Interviewer: The target is the ribonuclease P protein component from Enterococcaceae, with the sequence MKKAYRIKKEKEFQQIIENKQSFANRNFIVYVYESPENTHFRVGLSVGKKVGNAVTRNYVKRLIRTSLYDMKGMIQPNYNIVLIARPQVINLSLEEVKKNIVHVFKLANLMK

The starting nanobody, numbered sequentially along its chain, is QVQLQESGGGLVQAGGSLRLSCAASGRTDITDAMGWFRQAPGKEREFVAAIFLSSGRTYDADSVKGRFAISRDNAKNTVYLQMNSLKPEDTAVYYCAAFSDPRLFRRKELADYWGQGTQVTVSS

Designer: Every structure and binding outcome here is a computed prediction, and none has been measured.

Interviewer: The first design substitutes Y to D at position 113, in CDR3, where the tyrosine rests against the target's K50. What happens?

Designer: The calculation is indifferent, so the parent sequence stays. D113 forms a salt bridge with K50, and the binder's D112 gains a backbone hydrogen bond to it. The charge pair may simply offset the lost ring contact.

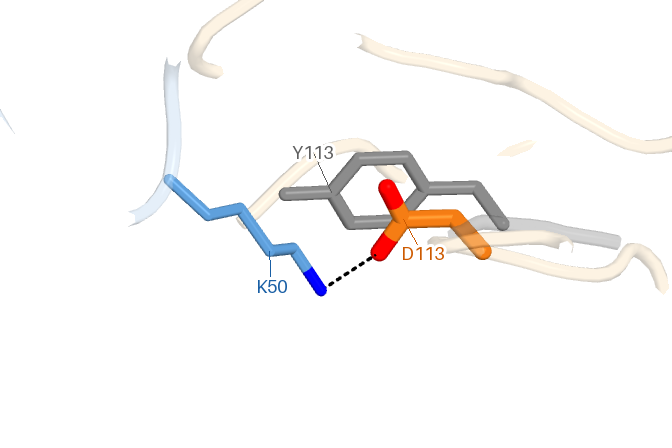
Y to D at position 113 beside target K50, with the old side chain gray, the new one orange and target residues blue. The close-ups each come from a single predicted structure, whose polar contacts are dashed; the description keeps to bonds found in a majority of the models.

Interviewer: What about R to H at position 103? This CDR3 arginine hydrogen-bonds to the target backbone at K8 and L45 and lies against E10 and F13.

Designer: It is strongly disfavored by the calculation. Histidine still touches E10 and F13 and hydrogen-bonds to E10 and Q14, but the bonds to K8 and L45 vanish, probably because it is too short. The binder's R57 and Y59 also lose their polar links to E10, and new contacts elsewhere do not compensate.

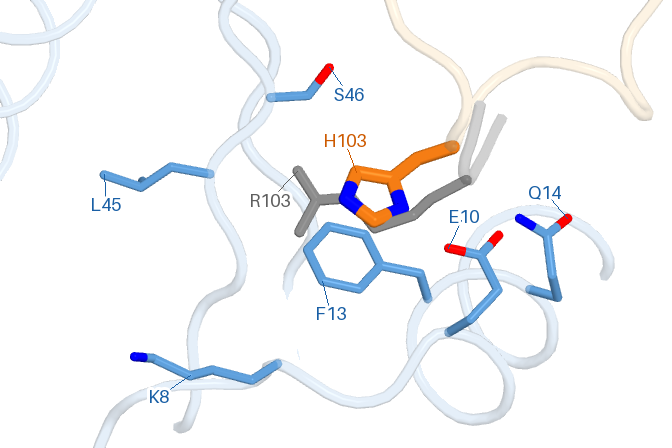
R to H at position 103, with target K8, E10, F13, Q14 and L45.

Interviewer: R106, also in CDR3, touches the target's Q14 and E18 and hydrogen-bonds to Q14. How does R to Q at position 106 fare?

Designer: It is neither favored nor disfavored, and is not kept. Glutamine lies against both residues and hydrogen-bonds to both, suggesting that a positive charge is dispensable here.

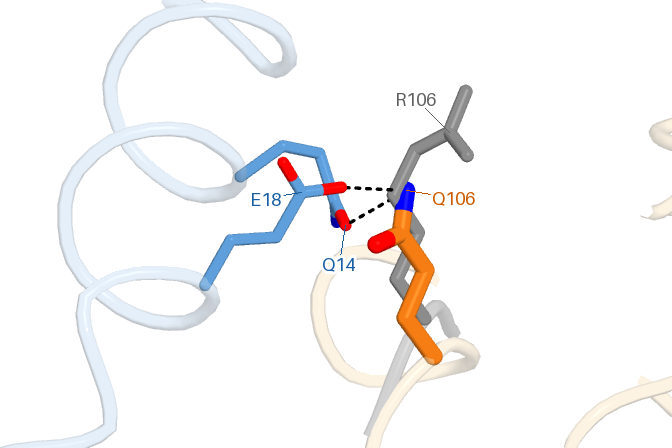
R to Q at position 106, with target Q14 and E18.

Interviewer: Take D to L at position 32 with R to S at position 106. D32, in CDR1, salt-bridges the target's K49, while R106 lies along Q14 and E18.

Designer: The calculation favors the pair, which becomes the parent sequence. Leucine only grazes K49, while serine hydrogen-bonds to Q14 and E18. A small polar group may suit that helix surface, though this design alone cannot apportion the credit.

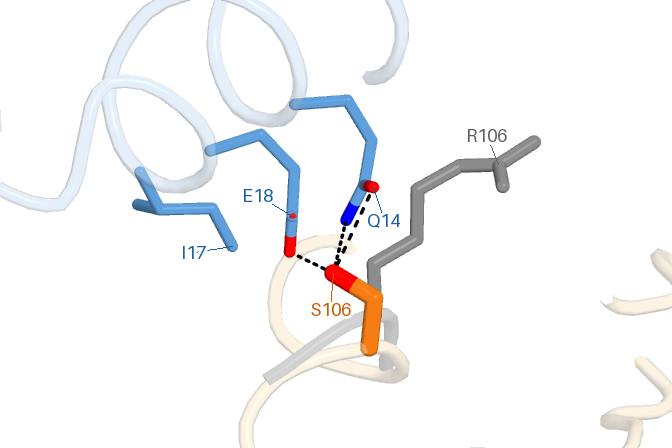
R to S at position 106, with target Q14, I17 and E18.

Interviewer: And L to D at position 32, replacing the leucine that skims the target's K49?

Designer: That is favored and carried forward. The salt bridge with K49 returns, a natural pairing of opposite charges. The parent sequence now differs from the start only by S106, so the serine accounts for the predicted gain over the start.

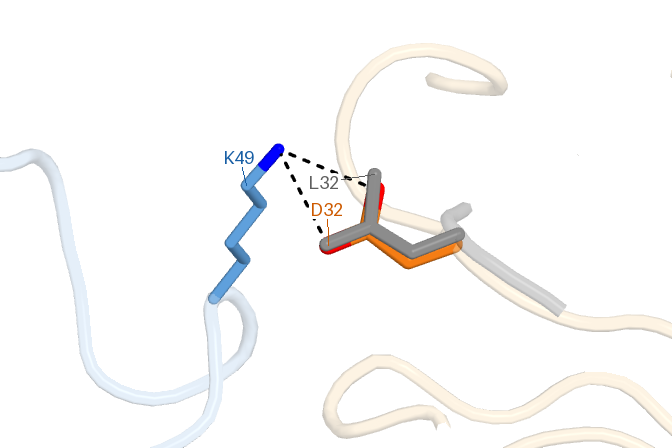
L to D at position 32, with target K49.

Interviewer: Next come S to L at position 100 and R to K at position 107, both in CDR3. S100 sits against the target's G48 and K49, hydrogen-bonding to the K49 backbone. R107 touches I17 and K20, close to that lysine's like charge.

Designer: This design is heavily disfavored, and no reliable binding arrangement emerges. Leucine lacks the hydroxyl and may crowd the target loop, but the lysine could also be responsible.

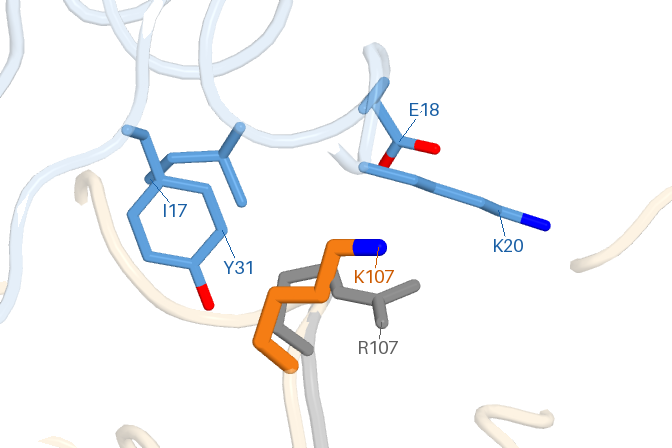
R to K at position 107, with target I17, E18, K20 and Y31.

Interviewer: Suppose S to I at position 100 comes with D to Q at position 112. The serine adjoins the target's G48 and K49, and the CDR3 aspartate contacts K50.

Designer: The calculation strongly disfavors it and cannot place the nanobody with confidence. A branched side chain may not fit beside G48, and glutamine removes a negative charge near a lysine. Either could matter.

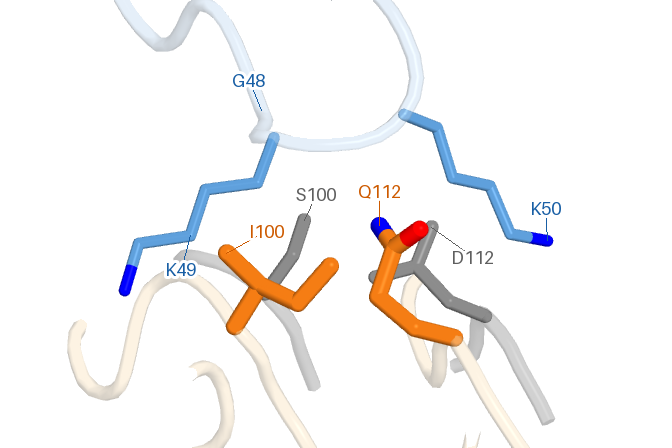
S to I at position 100 and D to Q at position 112, with target G48, K49 and K50.

Interviewer: In CDR2, F52 leans on the target's E10. What does F to G at position 52 do?

Designer: It is disfavored. Glycine makes no lasting target contact, and the binder's L110 loses touch with target I84. The ring may help support CDR3 as well as meeting E10.

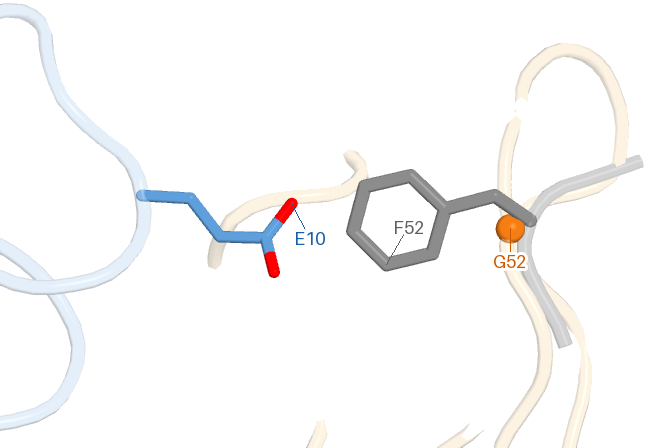
F to G at position 52, with target E10.

Interviewer: How about D to N at position 32, where the aspartate pairs with the target's K49?

Designer: The calculation disfavors that one. Asparagine is similar in size but neutral, and hardly reaches K49. Together with the leucine result, this points to the charge as the useful feature.

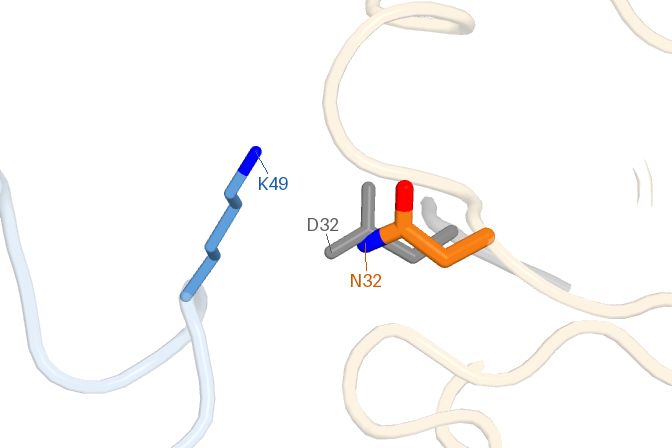
D to N at position 32, with target K49.

Interviewer: L104 in CDR3 nestles against the target's I17 and I84. What follows from L to S at position 104?

Designer: It is sharply disfavored, with no dependable model of the complex. Those isoleucines form a hydrophobic patch, which a small polar serine presumably cannot cover.

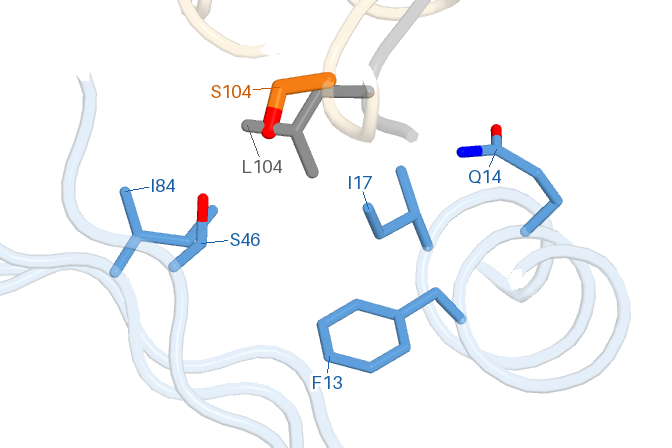
L to S at position 104, with target F13, I17 and I84.

Interviewer: Its neighbor F105 lies against the target's Q14. And F to I at position 105?

Designer: That is strongly disfavored. Isoleucine scarcely meets Q14. Although S106 gains contact with target E18, the binder's S100 and R103 lose hydrogen bonds to the target backbone at K49 and K8, respectively. The flat ring may help seat the whole loop.

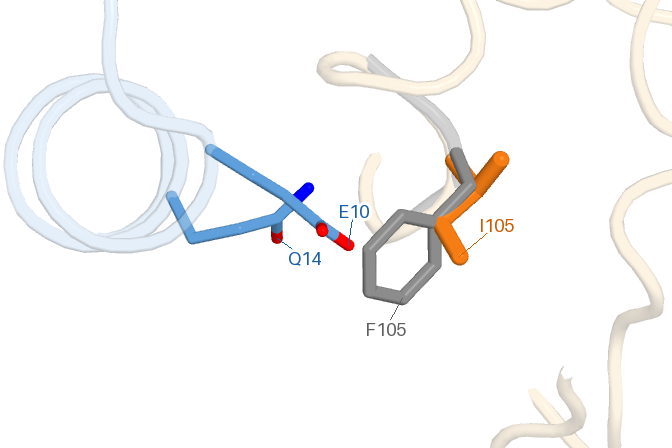
F to I at position 105, with target E10 and Q14.

Interviewer: In CDR1, consider D to Y at position 29 with I to Q at position 30. D29 only brushes the target's K49, while I30 rests on it.

Designer: The calculation rates this about level with the parent sequence, which stays. Y29 makes a backbone hydrogen bond to K49, and Q30 preserves the contact isoleucine had. This edge appears tolerant, although opposing effects could cancel.

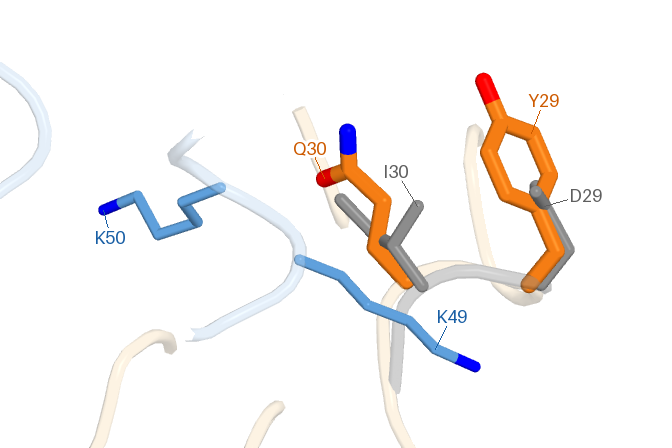
D to Y at position 29 and I to Q at position 30, with target K49 and K50.

Interviewer: What of S to D at position 100 plus R to W at position 107? The serine meets the target's G48 and K49, and the arginine meets I17 and K20.

Designer: They are disfavored by a wide margin, and the binder's placement becomes uncertain. Aspartate may suit the target backbone poorly, or tryptophan may be too bulky. Every replacement of S100 fares badly, but each has a companion substitution, so its role remains an inference.

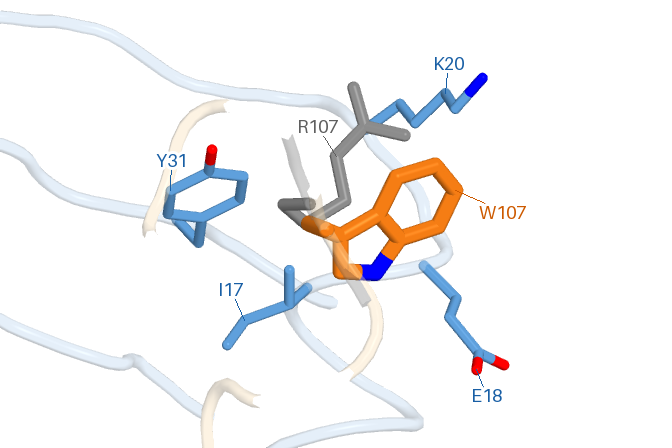
R to W at position 107, with target I17, E18, K20 and Y31.

Interviewer: Now F to L at position 105 with S to R at position 106. The ring covers the target's Q14, and the serine hydrogen-bonds to Q14 and E18.

Designer: The calculation heavily disfavors the combination. Leucine makes little contact with Q14, and arginine touches E18 without serine's hydrogen bonds. Both probably contribute, since this removes the ring and undoes a favored substitution.

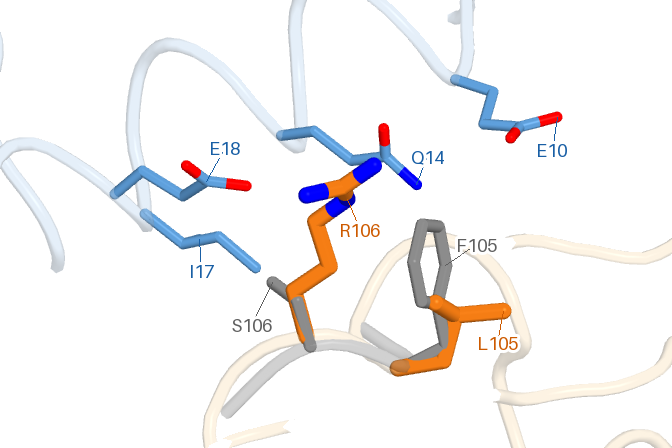
F to L at position 105 and S to R at position 106, with target Q14 and E18.

Interviewer: How does F to L at position 52 compare, given the ring's contact with the target's E10?

Designer: It is disfavored. Leucine barely reaches E10, the binder's Y59 no longer lies against it, and L110 again loses target I84. Hydrophobic character alone seems insufficient, so the ring's size or shape likely matters.

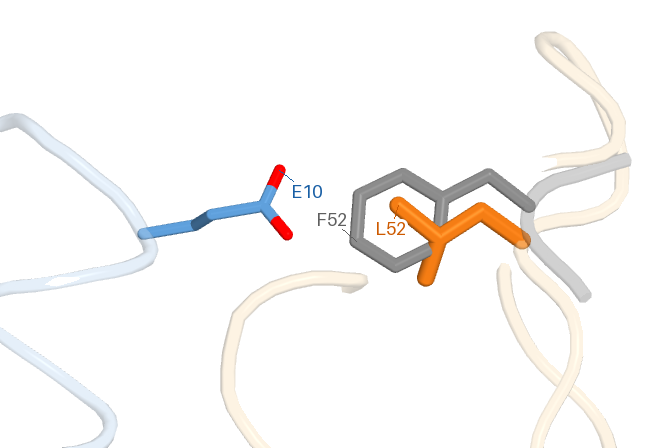
F to L at position 52, with target E10.

Interviewer: P102, in CDR3, has no stable contact with the target. What about P to W at position 102?

Designer: This is favored by the calculation and becomes the parent sequence. Tryptophan settles against target E10, while the binder's F52 loses its contact there and Y59 its hydrogen bond. I30 and S100 gain contact with target K50, and S100 now bonds to K49 backbone to backbone. The broad ring probably adds useful surface, though removing proline may also let the loop adjust.

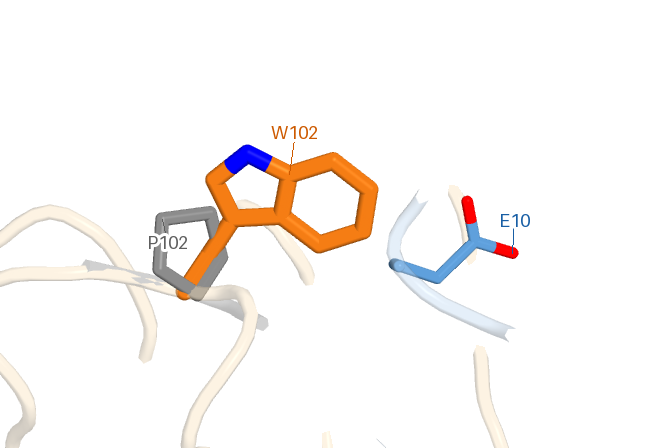
P to W at position 102, with target E10.

Interviewer: Which design is best overall?

Designer: That one, carrying P to W at position 102 and R to S at position 106. It is strongly favored over the start, with a confidently predicted interface. Its sequence is QVQLQESGGGLVQAGGSLRLSCAASGRTDITDAMGWFRQAPGKEREFVAAIFLSSGRTYDADSVKGRFAISRDNAKNTVYLQMNSLKPEDTAVYYCAAFSDWRLFSRKELADYWGQGTQVTVSS

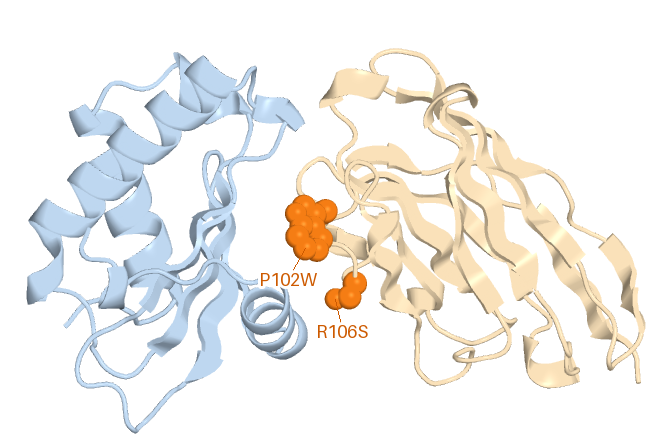
The final complex, with the target pale blue, the binder pale orange and side chains that differ from the start as orange spheres.

Interviewer: So what does this target want from a binder?

Designer: The predictions favor an interface carried mainly by CDR3. They favor a long arginine at 103 reaching the target backbone at K8 and L45, and hydrophobic leucine at 104 over target I17 and I84, a patch the binder's L110 shares. They also favor aromatic rings at 102 and 105, against target E10 and Q14, and a small hydrogen-bonding serine at 106 beside Q14 and E18.

Outside CDR3, a negative charge at 32 suits target K49, and phenylalanine is preferred at 52, though that was tested only before W102 arrived. Keeping S100, R107 and D112 is prudent, although their individual roles are unresolved, while positions 29, 30 and 113 appear more forgiving. The predictions argue against shortening 103, making 104 small and polar, swapping the ring at 105 for an aliphatic side chain, or neutralizing 32.